The target is an HTH marR-type domain-containing protein.

Target sequence: MPIRSKCACTRVRRAARVLTSLYDEALATTGLTIAQFALLRAVGRLETPNVSELAEEMALERSTLGRNVLVLQRMRLLDVTEGDDLRARRITMTTRAQRLVSSCLPKWEQAQRKVEARLGKEGVSTLFGLLERLEAVT

Starting nanobody sequence: QVQLVETGGGLVQPGGSLRLSCTASGFSSRIQFMTWYRQAPGKQRELVAVIDTKYGPINYTDSVRGRFTISRDNTKNMVYLQMNSLKPEDTAVYYCNVDLGYSWGQGTQVTVSS

Computed backbone of the complex, before any changes:
Amino acid sequence: MPIRSKCACTRVRRAARVLTSLYDEALATTGLTIAQFALLRAVGRLETPNVSELAEEMALERSTLGRNVLVLQRMRLLDVTEGDDLRARRITMTTRAQRLVSSCLPKWEQAQRKVEARLGKEGVSTLFGLLERLEAVT
Amino acid sequence: QVQLVETGGGLVQPGGSLRLSCTASGFSSRIQFMTWYRQAPGKQRELVAVIDTKYGPINYTDSVRGRFTISRDNTKNMVYLQMNSLKPEDTAVYYCNVDLGYSWGQGTQVTVSS
Repeated sequence: MPIRSKCACTRVRRAARVLTSLYDEALATTGLTIAQFALLRAVGRLETPNVSELAEEMALERSTLGRNVLVLQRMRLLDVTEGDDLRARRITMTTRAQRLVSSCLPKWEQAQRKVEARLGKEGVSTLFGLLERLEAVT
Repeated sequence: QVQLVETGGGLVQPGGSLRLSCTASGFSSRIQFMTWYRQAPGKQRELVAVIDTKYGPINYTDSVRGRFTISRDNTKNMVYLQMNSLKPEDTAVYYCNVDLGYSWGQGTQVTVSS
């Protein structure tokens, strides 16, 4: 094993970078990164969220989330309702985004299968349980 | 712990129909996707159909498009797969899944044979 760090944070961050690369590669032909795909899925899951709700869901600062939304809006993947009150603006997926997410699902699932092949079914279950415990530390 | 129970499989002749049902329980958050997969002997598991709990059916694999319909009960966490014009190539164990996760049930066998 090339990794020797005893720091939990370092270990998790390295694993996240490796997984990000794996999923980005699987989605490469779609024009979406895994982060963009996850953001679109979160919008779908929350129905018509505002920026604050979406930022909380993604565990991101509002300013970072806002910039990410603008990128997807320019890609014609998100619509944001017009108005002067930014807190009241609602975010929805466009029809273009719904089709793009649909085409991404089989490719995203291929990345999921690679993770399952590497860890086994029990290994994935153990990993998710441990991540839930880590996330509860706060 | 998510539990998935598939029912409705059986033996049917080519051209026949079956309706599969799936009950999902034990989840801790709102389900966004419900899916049907199938796995024929010696082959990899194949995604068949996906329904978004908000937007409705969003994907079918090409080989079943126009013949299979995914649907759900809006008041329950149940998903259905209506399979019409069945072909021998549709023979497989059919599995449902939620949120494209790693939890699987026992599946239900569909056999299309004369």

All structures and outcomes here are computed predictions, and none has been checked by experiment.

The starting nanobody has no reliable placement on the target, so Y102 in its CDR3 has no contacts to assign. What does Y102W do?

Prediction: Computed binding goes up, and this candidate becomes the parent, the design that further changes build on. W102 rests against target Q112, E116, V124 and F128. The larger ring probably anchors the loop by covering the nonpolar V124 and F128.

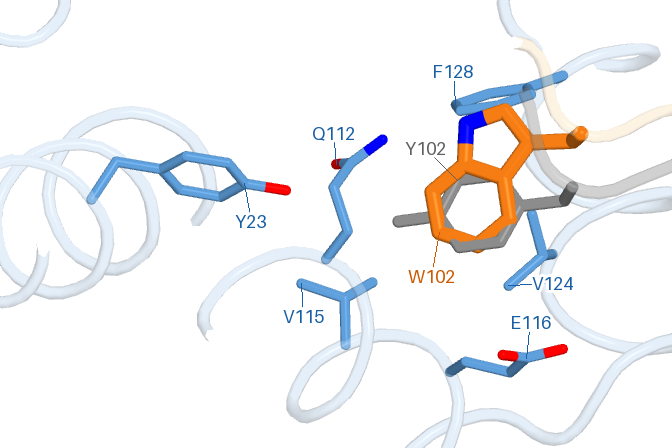
Y102W is shown near target Q112, E116, V124 and F128, with the old side chain gray, the new one orange and target residues blue. Dashes in these pictures mark polar contacts in a single prediction; the text follows the consensus of the predictions, so the two can differ.

Binder L100, also in CDR3, lies against L105 and W108 on a target helix. How does L100Y fare?

Prediction: Computed binding goes down, and the parent keeps leucine. The candidate has no dependable pose, so contacts cannot explain the loss. One possibility is that tyrosine's hydroxyl is costly to bury in this nonpolar patch.

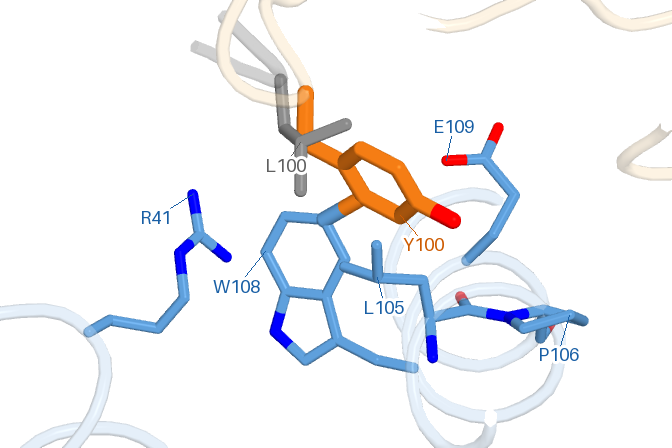
L100Y is shown with target R41, L105, W108 and E109.

In the binder's CDR2, Y55 leans on target Q98. What follows from Y55N?

Prediction: Computed binding holds about steady, so Y55 stays. N55 forms a hydrogen bond to Q98, which may make up for the lost ring contact.

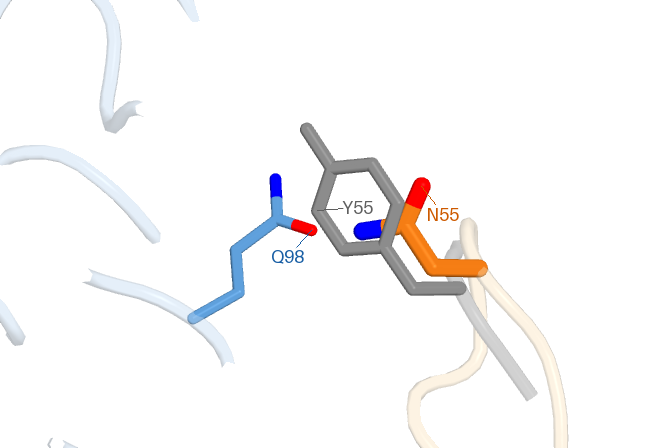
Y55N appears beside target Q98.

Binder D99 in CDR3 makes a backbone hydrogen bond to target R41. Does D99G matter?

Prediction: There is little change in computed binding, and the parent stands. G99 has no lasting target contact, and binder R45 loses its salt bridge to target E116. Meanwhile, binder L47 meets target P106, and binder N59 gains a hydrogen bond to target S102. These gains and losses may cancel.

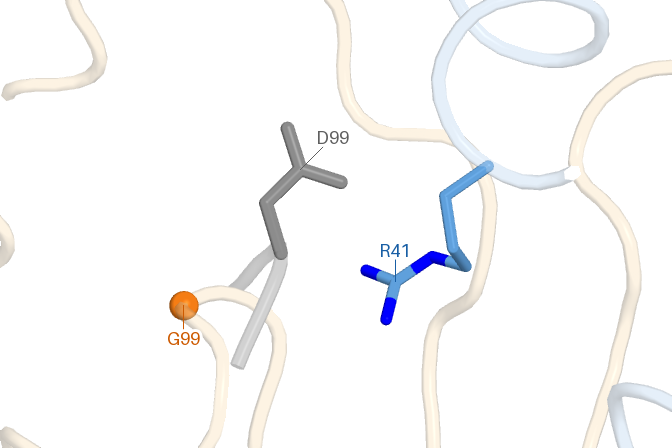
D99G is drawn with target R41.

Binder L100 still sits against target L105 and W108. What happens with L100W?

Prediction: The change sends computed binding down and is dropped. No trustworthy placement emerges, but the double ring may be too bulky for this spot.

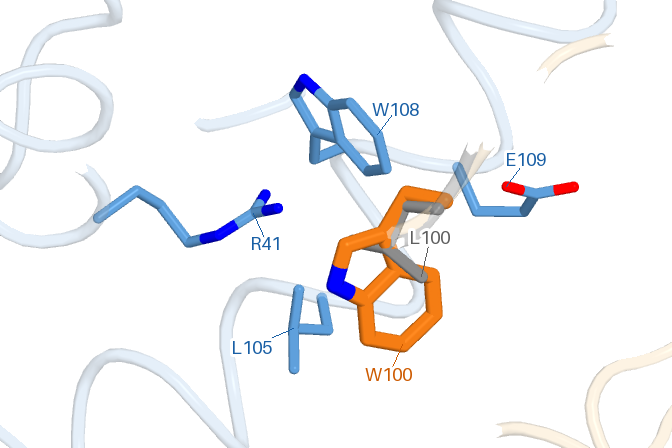
L100W is shown among target R41, L105, W108 and E109.

Y55F removes the hydroxyl from the binder ring that touches target Q98. What is the effect?

Prediction: Computed binding stays about level, and tyrosine is retained. F55 also rests on Q98. Together with Y55N, this suggests that neither the hydroxyl nor the ring is essential.

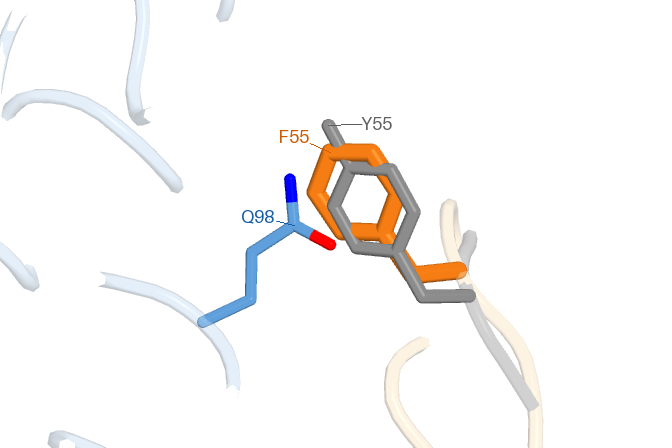
Y55F appears next to target Q98.

Binder W102 touches target Q112, E116, V124 and F128. How does W102R compare with the parent?

Prediction: Computed binding goes down, so W102 remains. The nanobody can no longer be placed with confidence. Arginine could in principle pair with E116, but it is probably a poor substitute for a broad ring over V124 and F128.

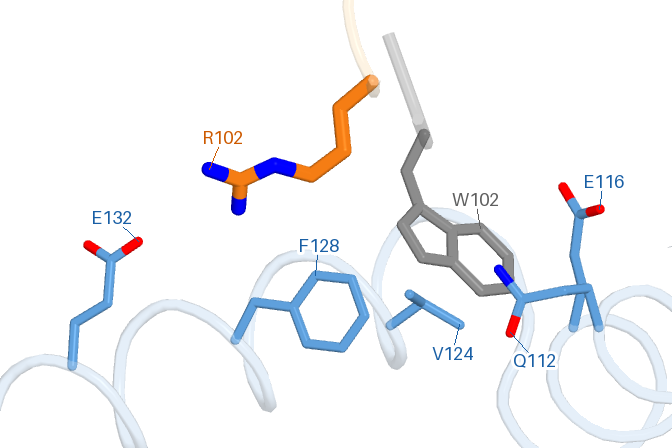
W102R is drawn with target Q112, E116, V124, F128 and E132.

In the binder's CDR1, Q32 lies against target G44. What does Q32D bring?

Prediction: With aspartate, computed binding goes down, and the change is set aside. The pose is too uncertain to show why. A shorter, charged side chain may fit less well against G44 and cost more to remove from water.

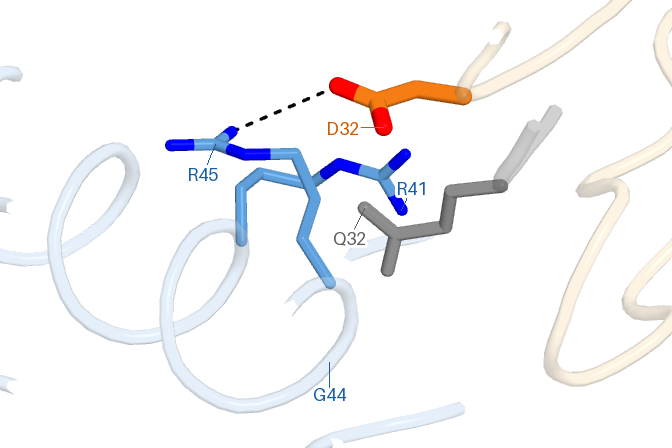
Q32D is shown near target R41, G44 and R45.

L100M puts a flexible side chain where the binder's leucine meets target L105 and W108. What results?

Prediction: Computed binding is essentially unchanged, and the parent is kept. M100 touches the same two residues, presumably because it resembles leucine in size and nonpolar character.

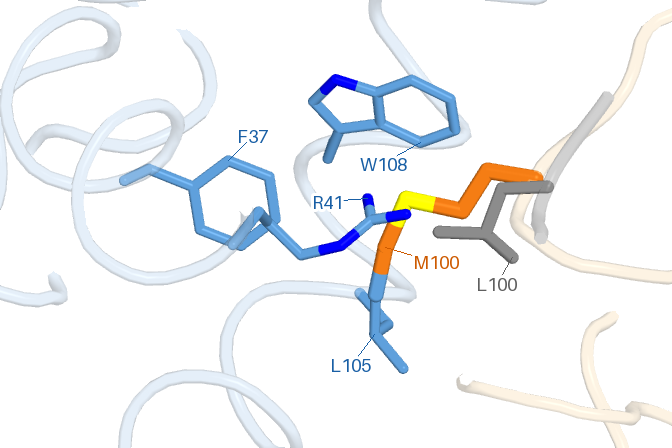
L100M appears with target F37, R41, L105 and W108.

Binder I58 in CDR2 touches target S102 and makes a backbone hydrogen bond to it. How does I58L do?

Prediction: The change leaves computed binding about where it was and is not adopted. L58 still touches S102, but without the hydrogen bond. Binder N59 also loses its bond to the S102 backbone, and binder R45 loses its links to target R113 and E116. These polar contacts seem to contribute little in this parent.

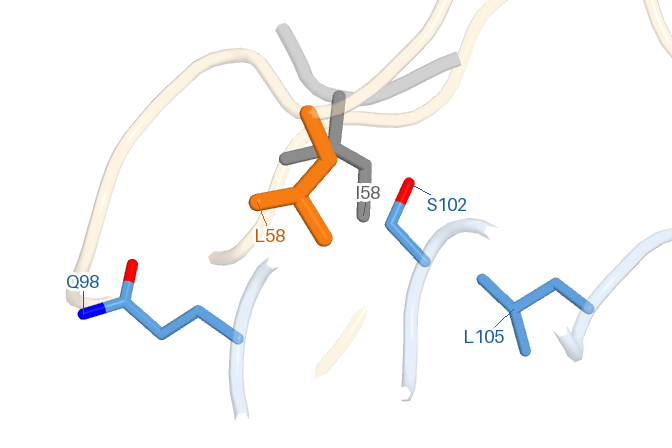
I58L is drawn beside target Q98, S102 and L105.

What if binder L100, in contact with target L105 and W108, is changed by L100F?

Prediction: Computed binding goes up sharply, and this candidate, carrying W102 and F100, becomes the parent. F100 touches target L105 and W108 and also reaches E109. The gain comes even though binder R30 and Q32 loosen from target G44, and binder F33 leaves target R41. Phenylalanine probably fills the patch better than leucine or methionine, without tyrosine's hydroxyl or tryptophan's bulk.

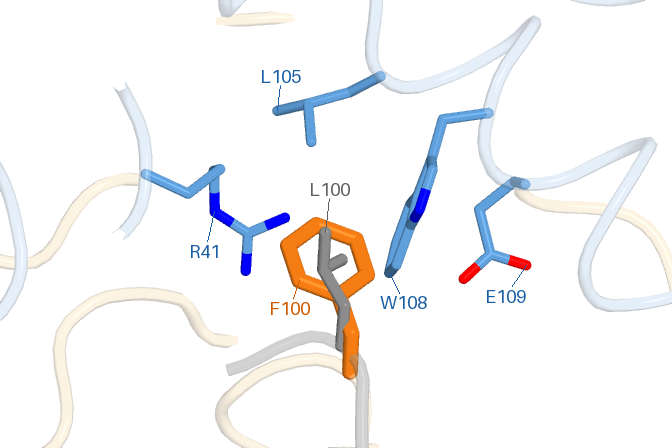
L100F is shown with target R41, L105, W108 and E109.

In this parent, binder Q32 only grazes target G44 and R45. Where does Q32L lead?

Prediction: Computed binding goes down, and glutamine stays. L32 settles against target R45, a contact that does not account for the decline. Since aspartate also fared worse, a neutral polar side chain may suit this position.

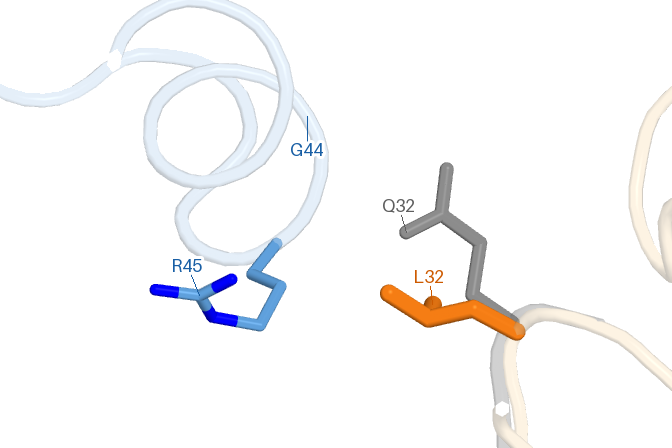
Q32L appears near target G44 and R45.

Binder I58 now makes only glancing contact with target S102 and L105. What comes of I58Y?

Prediction: This takes computed binding down, so isoleucine is kept. Y58 presses on target S102, and binder Q32 gains contact with target R45. The added contacts leave the loss unexplained, though the large ring might disturb CDR2 in a way that leucine does not.

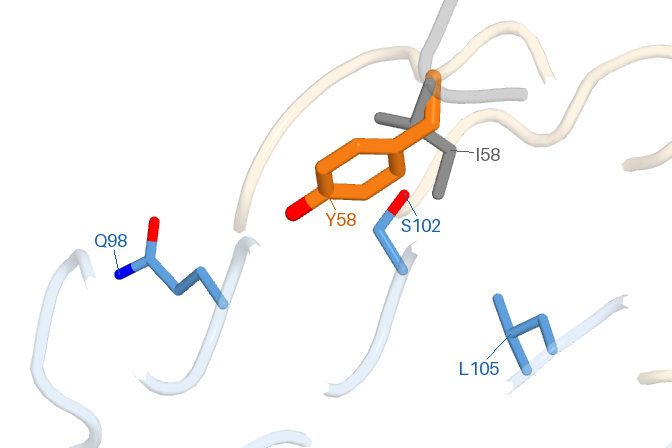
I58Y is drawn with target Q98, S102 and L105.

Binder F100 rests on target L105, W108 and E109. What is the result of F100K?

Prediction: Computed binding goes down steeply, and F100 is retained. No reliable pose remains. Although target E109 offers an opposite charge nearby, lysine likely sacrifices the ring's fit and puts a charge against nonpolar L105 and W108.

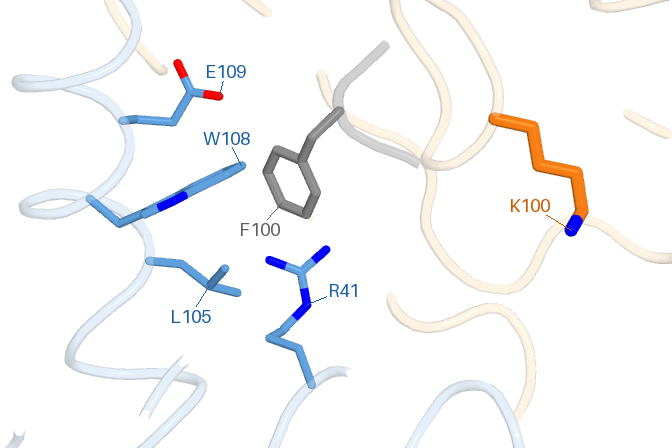
F100K is laid onto the parent's pose, with target R41, L105, W108 and E109.

Binder R30 in CDR1 has no consistent partner on the target. Does R30K make a difference?

Prediction: Computed binding goes down, leaving the parent as it is. K30 forms a salt bridge with E47 in a target loop, so the contacts offer no reason for the drop. Exposed charge pairs often add little, because water competes for both partners.

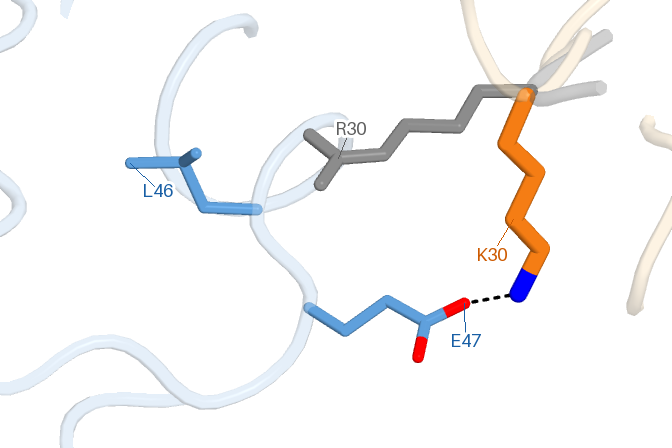
R30K is shown beside target L46 and E47.

Binder N59 in CDR2 hydrogen-bonds to the backbone of target S102 and touches P106. How does N59T turn out?

Prediction: Computed binding goes up, and the change is carried forward. T59 keeps both contacts and adds a hydrogen bond to the S102 side chain. Binder F33 and V50 now meet target L105, and binder K54 bonds to the backbone of target G44. The compact, hydroxyl-bearing threonine may let this face of the nanobody sit closer to the helix.

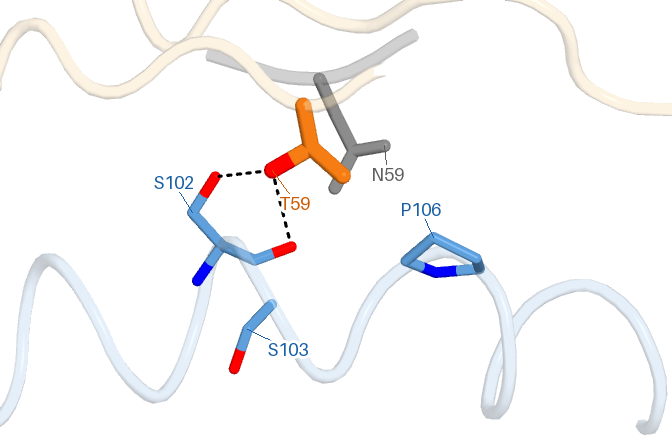
N59T appears with target S102, S103 and P106.

The best design overall combines Y102W, L100F and N59T. Its computed binding is far above that of the start, and its interface is predicted with confidence.

Final sequence: QVQLVETGGGLVQPGGSLRLSCTASGFSSRIQFMTWYRQAPGKQRELVAVIDTKYGPITYTDSVRGRFTISRDNTKNMVYLQMNSLKPEDTAVYYCNVDFGWSWGQGTQVTVSS

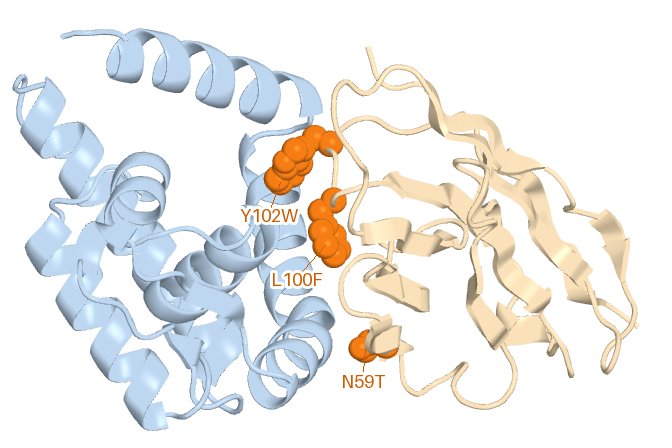
The whole final complex shows the target in pale blue and the binder in pale orange, with the side chains from N59T, L100F and Y102W as orange spheres.

Against this target, the predictions favor two aromatic anchors in the binder's CDR3. Position 102 does best with tryptophan, spread over target Q112, E116, V124 and F128. Position 100 does best with phenylalanine on target L105 and W108, ahead of leucine and methionine. In CDR2, they favor threonine at 59, which hydrogen-bonds to target S102 and touches P106. Around these anchors, binder F33 and V50 meet target L105, while framework Y37 and L47 meet target E109, though none of these four was varied. Binder position 55 tolerates asparagine or phenylalanine, and 99 tolerates glycine.

The predictions argue against a positive charge at either CDR3 anchor, despite the target glutamates nearby, and against tyrosine or tryptophan at 100. They also disfavor tyrosine at binder position 58, aspartate or leucine at 32, and lysine at 30. Several of those changes add a contact yet lower computed binding, so a close fit at the anchors appears to matter more than extra contacts around them.